# Tuning a helical minibinder against a DUF2288 protein

The target is a DUF2288 domain-containing protein from Halothiobacillus: MTNELFPDDLSPDDLTPEERWSLFAGQTARIEWRELAPLFARGQVVLVDPALDLVDVAVAVADDNKSLVESWMQKAQFGLLDTKTAGTWAEGHTPIWAVVVHPWVLAQARQIQ

The starting design is an 86-residue minibinder: SPEEEDEAFEARLRARSRARLLAFFRENIQPKMLELQAAQEAGGEEEEEEIAALREELYDLFLEFLDRKQELLAERRARIRAFRAQ

Modelled complex:
């Protein structure tokens, strides 16, 4: 179901920054490409550079921190997931971590060793 | 009870704000993402300028989404304050 990663009863907009951080940290999870692929097809997946802390990025997006998000975009560290990277992830050898910041899913490749 | 009425009012406002943001995404961002994906799959040198332009447009739309969300949150907070003052 397309709304599995967008829970309607959670509203980070009503939380303090510390509460948002804890919420997103608890919701960050490893995901398989087959679960992410439909969201990618709908333009909902954001690629986050491995150098950034995924939870910190989620908080910044939820806080509507435009200057920080714009800075990351200019450094190519934040942007809508491209087809070349998606193709690599679809091969099934890339560990992917994700967190939902409705309507977006922020996703990041992690090296496991 | 007054607490139940407050919660129902606030839930309705939250749902409305979420629906407006989703509509903005579906109407403005999603079609551009699909155009970008098609240009990337075509993969020619001729598409490089189109891809760059679509990316920049999508970045602008993403930032506008954040602006729109801030405006809706401010409106929601003001309406909740006004409702509770009655």
């Amino acid at each position: 179901m397309t709304n599995e990663l967008f829970p309607d009863d959670l509203s980070p907009d009503d939380l303090t920054p510390e509460e948002r951080w804890s919420l997103f940290a608890g919701q960050t999870a490893r995901i398989e490409w087959r679960e992410l692929a439909p969201l990618f097809a709908r333009g909902q997946v954001v690629l986050v550079d491995p150098a950034l802390d995924l939870v910190d990025v989620a908080v910044a997006v939820a806080d509507d921190n435009k200057s920080l998000v714009e800075s990351w975009m200019q450094k190519a560290q934040f942007g809508l997931l491209d087809t070349k990277t998606a193709g690599t992830w679809a091969e099934g050898h890339t560990p992917i971590w994700a967190v939902v910041v409705h309507p977006w899913v922020l996703a990041q490749a992690r090296q496991i060793q | 009870s007054p607490e139940e009425e407050d919660e129902a009012f606030e839930a309705r406002l939250r749902a409305r704000s979420r629906a407006r943001l989703l509509a903005f995404f579906r109407e403005n961002i999603q079609p551009k993402m699909l155009e970008l994906q098609a240009a990337q799959e075509a993969g020619g040198e001729e598409e490089e300028e189109e891809i760059a332009a679509l990316r920049e447009e999508l970045y602008d739309l993403f930032l506008e989404f954040l602006d729109r969300k801030q405006e809706l949150l401010a409106e929601r907070r003001a309406r909740i304050r006004a409702f509770r003052a009655q």

The binder lays two helices across a hydrophobic patch that includes the target's Val69, Met73, Phe78, Leu80 and Trp104. Helix 1 also meets the target's Phe40 to Gln44 stretch and a loop carrying Asp82 and Thr83. Helix 2 runs along a charged edge formed by target residues Lys66, Asp64, Asp13 and Asp14.

Every structure and binding verdict here comes from computation, with nothing measured. Each mutant is built from the best design so far, called the parent.

## 1. M33N+K69S

The binder's Met33 rests against target Gly43 and Leu80. Its Lys69 forms salt bridges with target Asp13 and Asp64 and hydrogen-bonds to the backbone of Ala62. With M33N+K69S, the binder is predicted to bind far less avidly.

Asn33 keeps only the Gly43 contact, and Ser69 has just a hydrogen bond to Asp64. The binder shifts, and its Gln40 loses part of its hold on the target's Thr83 loop. That wider disturbance may contribute, but neither mutation can be blamed individually.

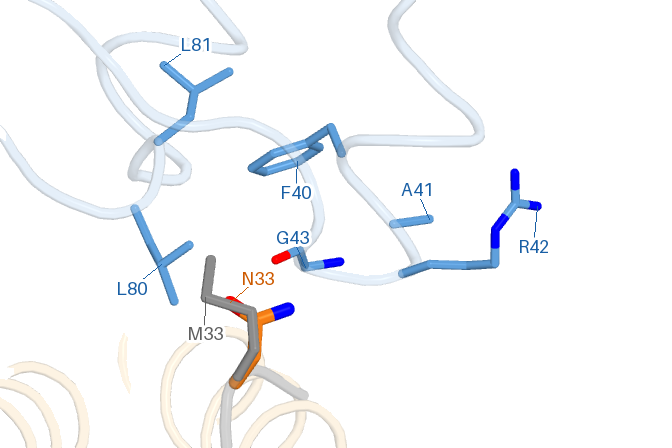
M33N is shown near target Gly43 and Leu80, with the old side chain gray, the new one orange and the target's residues blue. The close-ups each come from a single predicted structure, whose polar contacts are dashed; the text follows the consensus of the predictions, so the two can differ.

## 2. F62L

The binder's Phe62 sits among target Val69, Met73, Phe78 and Trp104. If F62L is made, binding is expected to be much poorer.

The mutant cannot be placed reliably on the target. Leucine is still hydrophobic, so this pocket probably needs the size and flat shape of the phenyl ring as well.

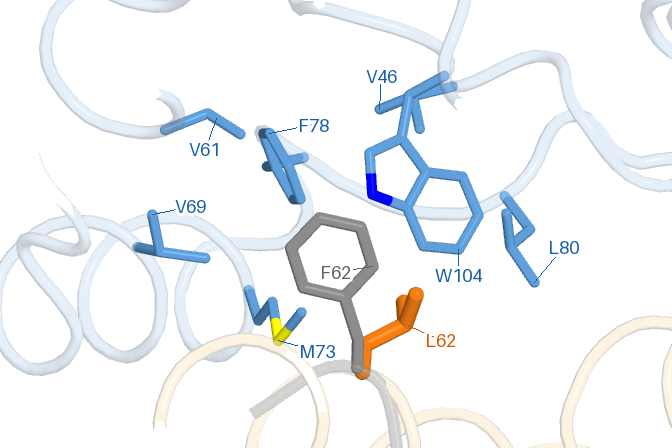
F62L is shown among target Val69, Met73, Phe78 and Trp104.

## 3. M33N+E47Q+K69S

Binder Met33, on target Gly43 and Leu80, and binder Lys69, paired with Asp13 and Asp64, change again. So does the binder's Glu47, which has no lasting target contact. Next to the parent, this mutant is predicted to bind worse.

Asn33 touches Gly43 and hydrogen-bonds to the target's Ala41 backbone, Ser69 bonds to Asp64, and contacts with the Thr83 loop thin out again. Gln47 stays free of the target, so the contacts do not clearly explain why the loss is milder than in mutant 1.

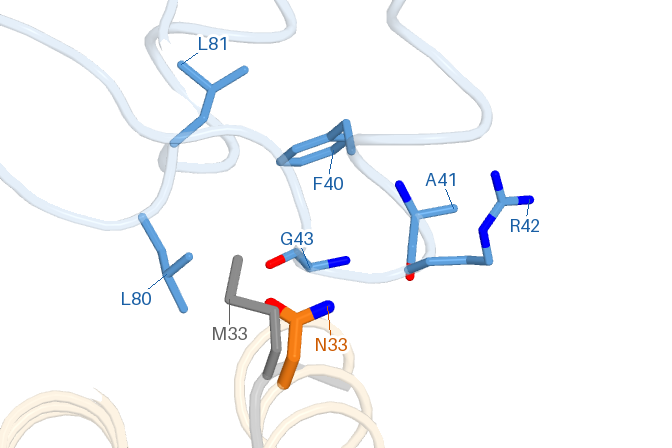
M33N is shown beside target Ala41, Gly43 and Leu80.

## 4. M33N+Q37H+Y59A

Binder Met33 touches Gly43 and Leu80, while binder Gln37 lies against target Phe40 and Thr83 and hydrogen-bonds to the Phe40 backbone. On helix 2, Tyr59 leans on target Met73. Built from the parent, this mutant is the stronger predicted binder and becomes the new parent.

Asn33 only grazes the target, His37 keeps Phe40 and Thr83, and Ala59 still reaches Met73. The binder's Leu63 gains a contact with target Val69. Trimming bulk may let helix 2 settle better, though the credit belongs to the set.

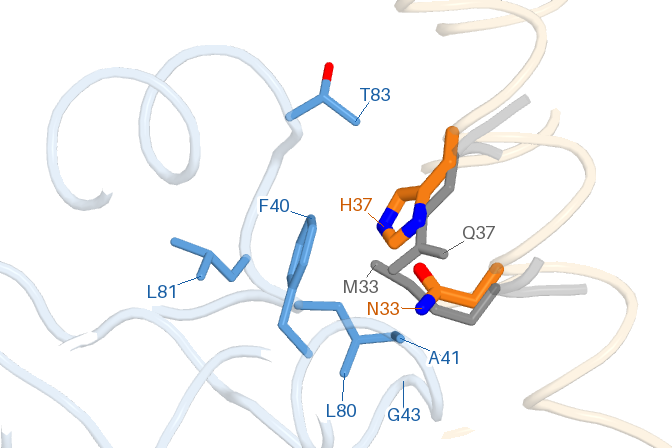
Q37H and M33N are shown with target Phe40, Gly43, Leu80 and Thr83.

## 5. H37F

The binder's His37 lies against target Phe40 and Thr83. With H37F, the binder is expected to bind much as before, so histidine stays.

Phe37 touches the same two residues. This suggests that a ring can serve here without histidine's polar nitrogens.

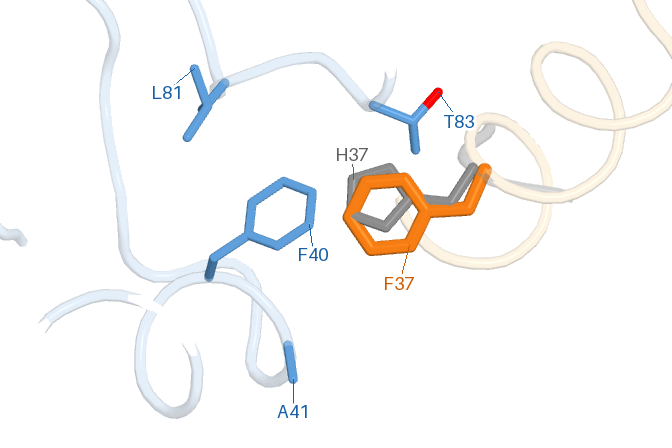
H37F is shown next to target Phe40 and Thr83.

## 6. Q40L+E41A+L63I

Binder Gln40 touches target Asp82 and hydrogen-bonds to the side chain and backbone of Thr83, which binder Glu41 also touches. Binder Leu63 contacts target Lys66, Val69, Glu70 and Met73. If all three mutations are made, predicted binding is much poorer.

No dependable binding arrangement emerges. Leucine cannot make glutamine's hydrogen bonds, and beta-branched isoleucine may fit position 63 poorly, but these effects cannot be separated.

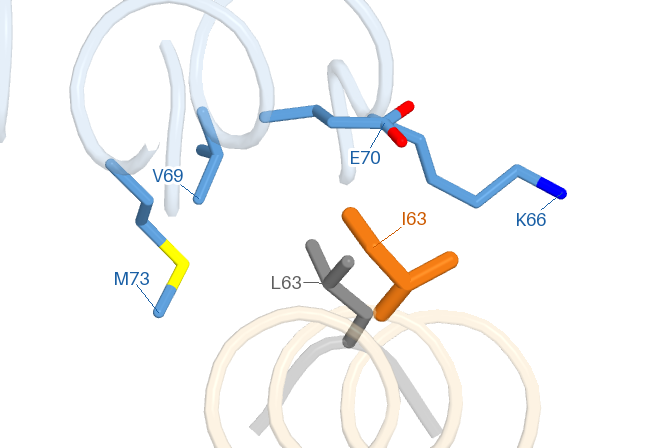
L63I is shown with target Lys66, Val69, Glu70 and Met73.

## 7. Q40Y+E41Q

The binder's Gln40 and Glu41 both meet target Thr83, with Gln40 supplying the hydrogen bonds. Next to the parent, Q40Y+E41Q is computed to bind far worse.

Its position on the target is uncertain. A bulky tyrosine plausibly cannot reproduce the amide's bonds to the loop, although E41Q may contribute.

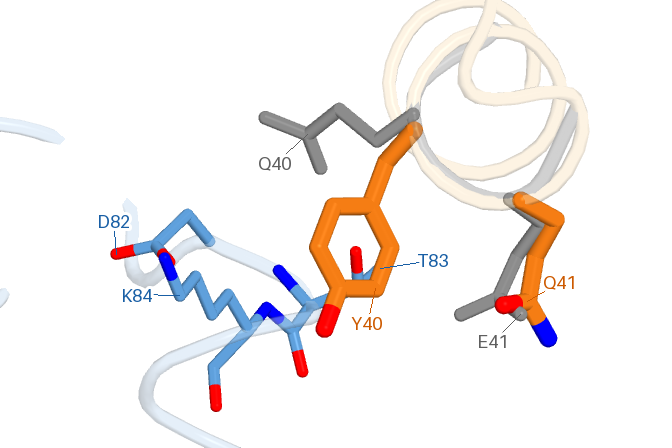
Q40Y and E41Q are overlaid on the parent's pose near target Asp82, Thr83 and Lys84.

## 8. H37S+F62W+D67Q

In the binder, His37 touches Phe40 and Thr83, Phe62 fills the hydrophobic pocket, and Asp67 forms a salt bridge with target Lys66. The resulting mutant is by far the weaker binder in the prediction.

There is no trustworthy complex to inspect. Tryptophan may overfill the pocket, while serine offers less packing surface and glutamine gives up a charge pair.

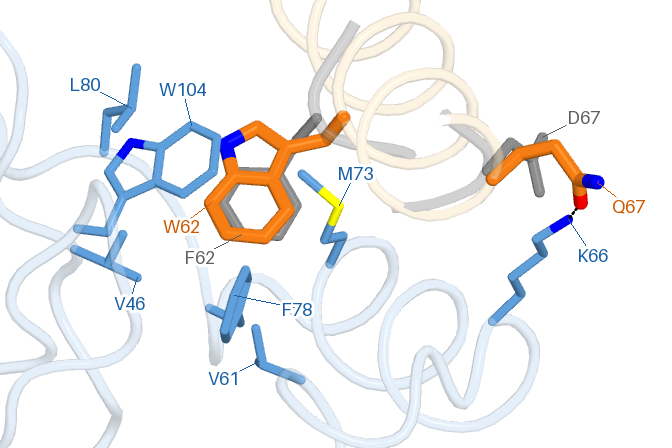
F62W and D67Q are shown with target Lys66, Met73, Phe78 and Trp104.

## 9. Q30Y+R84V

Binder Gln30 lies against target Arg42 and hydrogen-bonds to its backbone, while binder Arg84 has no regular partner on the target. With Q30Y+R84V, the binder is predicted to bind far less avidly.

The mutant finds no convincing placement. Tyrosine crowding the target around Arg42 is one plausible cause, and valine, a poorer helix former than arginine, could also unsettle helix 2.

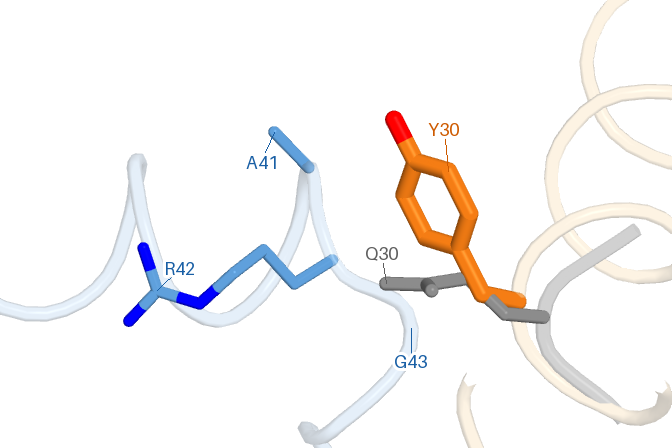
Q30Y is overlaid on the parent's pose beside target Ala41, Arg42 and Gly43.

## 10. R26D+K69S

Binder Arg26 makes no persistent target contact, and binder Lys69 engages target Asp13, Ala62 and Asp64. If R26D+K69S is made, binding is expected to be better, and both mutations join the parent.

Asp26 brushes target Arg42, and Ser69 hydrogen-bonds to Asp64. Binder Leu22 gains target Pro103 and the backbone of binder Gln70 bonds to Asp64, while Gln30 loses its bond to Arg42. Reversing the charge near Arg42 may relieve repulsion, though neither mutation is tested alone. K69S also appears in two weaker mutants, so its setting seems to matter.

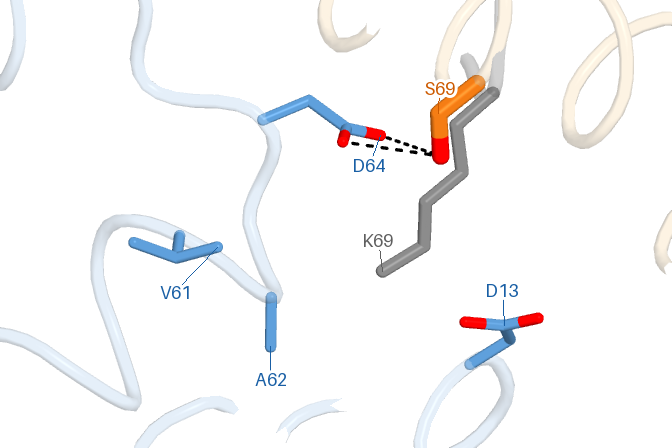
K69S is shown with target Asp13, Ala62 and Asp64.

## 11. I29V

The binder's Ile29 rests on target Trp104. Next to the parent, I29V is predicted to bind about equally well, and it is not kept.

Val29 still reaches Trp104, so the extra carbon of isoleucine appears dispensable.

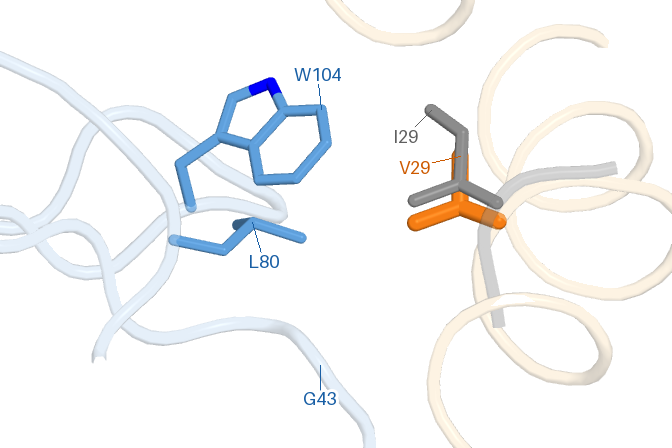
I29V is shown near target Gly43, Leu80 and Trp104.

## 12. Q40P+A59P+L66N

In the binder, Gln40 bonds to target Thr83, Ala59 touches Met73, and Leu66 lies against Asp64 and Val69. This triple mutant is computed to be a much weaker binder than its parent.

Its docking is unresolved. Proline lacks the backbone NH that a helix relies on, so one in each helix probably distorts the scaffold. Asn66 also puts a polar group where leucine covered Val69.

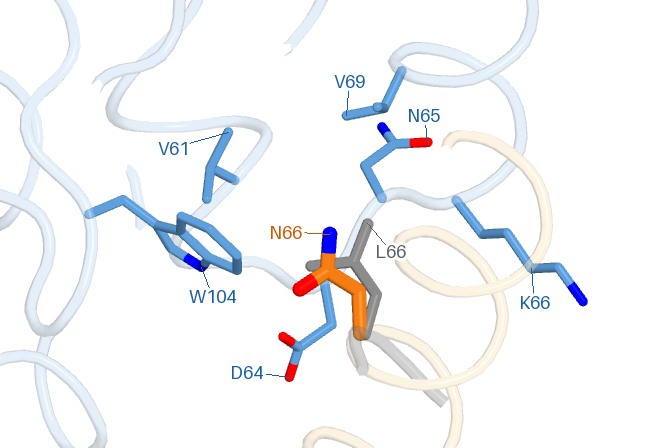
L66N is overlaid on the parent's pose near target Asp64, Lys66 and Val69.

## 13. H37R+E41A+D67E

Binder His37 touches Phe40 and Thr83, binder Glu41 skims Thr83, and binder Asp67 pairs with Lys66. With H37R+E41A+D67E, predicted binding is about as before, and the parent is retained.

Arg37 lies against Phe40 and bonds to its backbone, Ala41 loses touch with the target, and Glu67 preserves the salt bridge. Gln40 loses some contact with Thr83, which the new bond may offset.

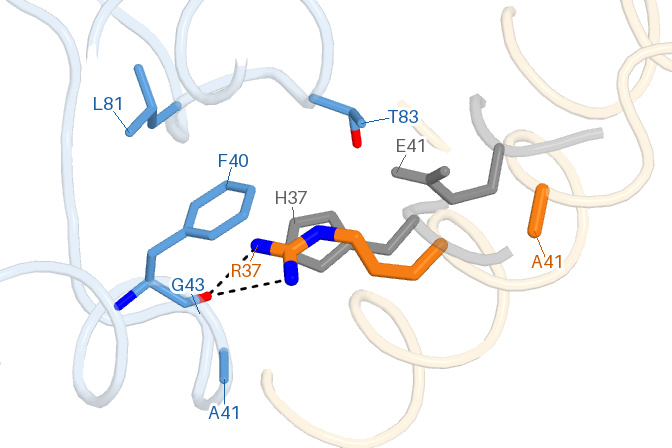
H37R and E41A are shown with target Phe40 and Thr83.

## 14. D26Y+L63K+F65T

Binder Asp26 grazes Arg42, and binder Leu63 contacts Lys66, Val69, Glu70 and Met73. Binder Phe65 covers target Pro103 and Trp104. If these mutations are made, binding is expected to be much poorer.

The modelled complex is too uncertain to read. Lys63 would bring a charge onto a partly hydrophobic surface beside target Lys66, and Thr65 would cover less of Trp104. Any of the three changes could contribute.

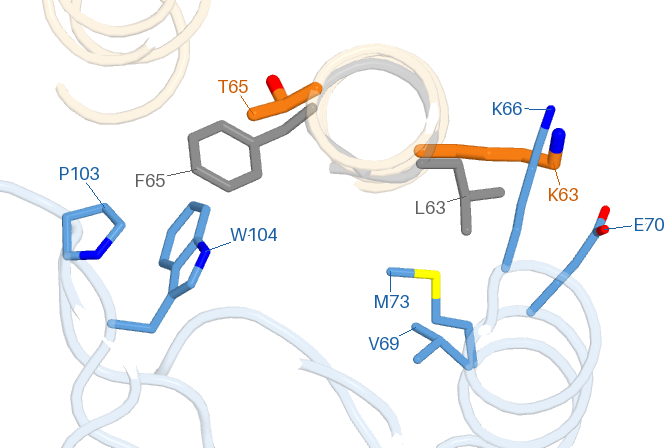
L63K and F65T are overlaid on the parent's pose with target Lys66, Val69, Met73, Pro103 and Trp104.

## 15. F62R

The binder's Phe62 occupies the pocket lined by Val69, Met73, Phe78 and Trp104. Next to the parent, F62R is predicted to bind far worse.

No reliable bound structure results. Burying a charged group among nonpolar side chains is probably too costly, on top of losing the ring's fit.

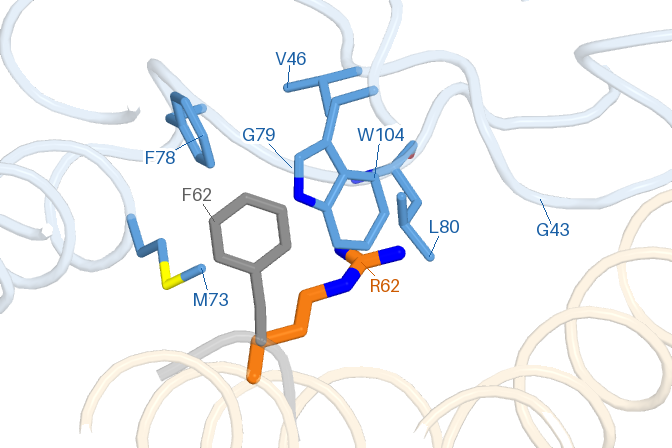
F62R is overlaid on the parent's pose among target Val46, Met73, Phe78 and Trp104.

## 16. F25Y+H37R+L58M

Binder Phe25 touches target Gly43, Gln44 and Trp104, binder His37 meets Phe40 and Thr83, and binder Leu58 rests on Leu80. Built from the parent, this mutant is the weaker predicted binder.

Tyr25 keeps Gln44 and Trp104 but trades Gly43 for a hydrogen bond to the Arg42 backbone. Arg37 bonds to the Phe40 backbone, and Met58 still touches Leu80. Since H37R is tolerated in mutant 13, F25Y or L58M is the likelier cause.

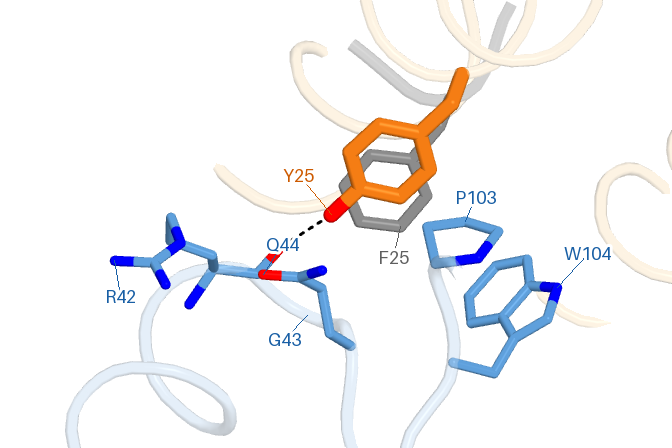
F25Y is shown with target Arg42, Gly43, Gln44 and Trp104.

## 17. Q70K

The binder's Gln70 lies against target Asp64 and hydrogen-bonds to it through its own backbone. With Q70K, the binder is predicted to bind more avidly, and the mutation is kept.

Lys70 makes the same contacts, while binder Arg76 loses its salt bridge with target Asp14, so the contacts do not explain the gain. A positive charge near target Asp63 and Asp64 may add general electrostatic attraction.

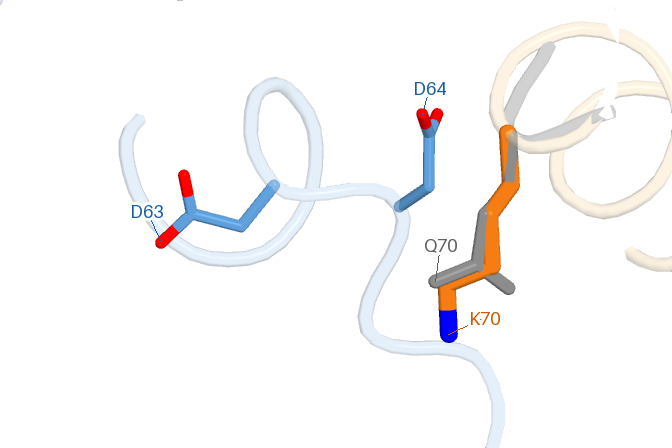
Q70K is shown beside target Asp63 and Asp64.

## What this target wants

The best design carries R26D+M33N+Q37H+Y59A+K69S+Q70K and is predicted to bind far better than the start, with a confidently modelled interface: SPEEEDEAFEARLRARSRARLLAFFDENIQPKNLELHAAQEAGGEEEEEEIAALREELADLFLEFLDRSKELLAERRARIRAFRAQ

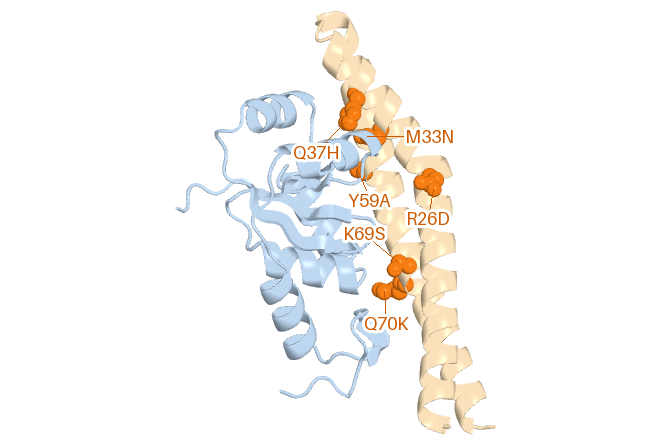
The final complex is shown with the target pale blue, the binder pale orange and the side chains that differ from the start as orange spheres.

Above all, the predictions favor phenylalanine at binder position 62, where leucine or arginine alone causes a large loss. Around it, they favor keeping the binder's hydrophobic face: Phe25, Phe65 and isoleucine or valine at 29 against target Trp104, with leucines at 58, 63 and 66 over target Leu80, Met73 and Val69. Apart from positions 62 and 29, that evidence comes from combined mutations.

At the rim, the favored binder keeps Gln40 for hydrogen bonding to target Thr83 and an acidic residue at 67 for target Lys66, and it places Ser69 and Lys70 by target Asp64. Position 37 accepts histidine, phenylalanine or arginine against target Phe40. The binder's Asp26, Asn33 and Ala59 are favored as parts of sets.

The predictions argue against resizing or charging the pocket residue, making its hydrophobic neighbors polar, or putting proline in the helices. More tentatively, they also argue against tyrosine at binder positions 25, 30 and 40.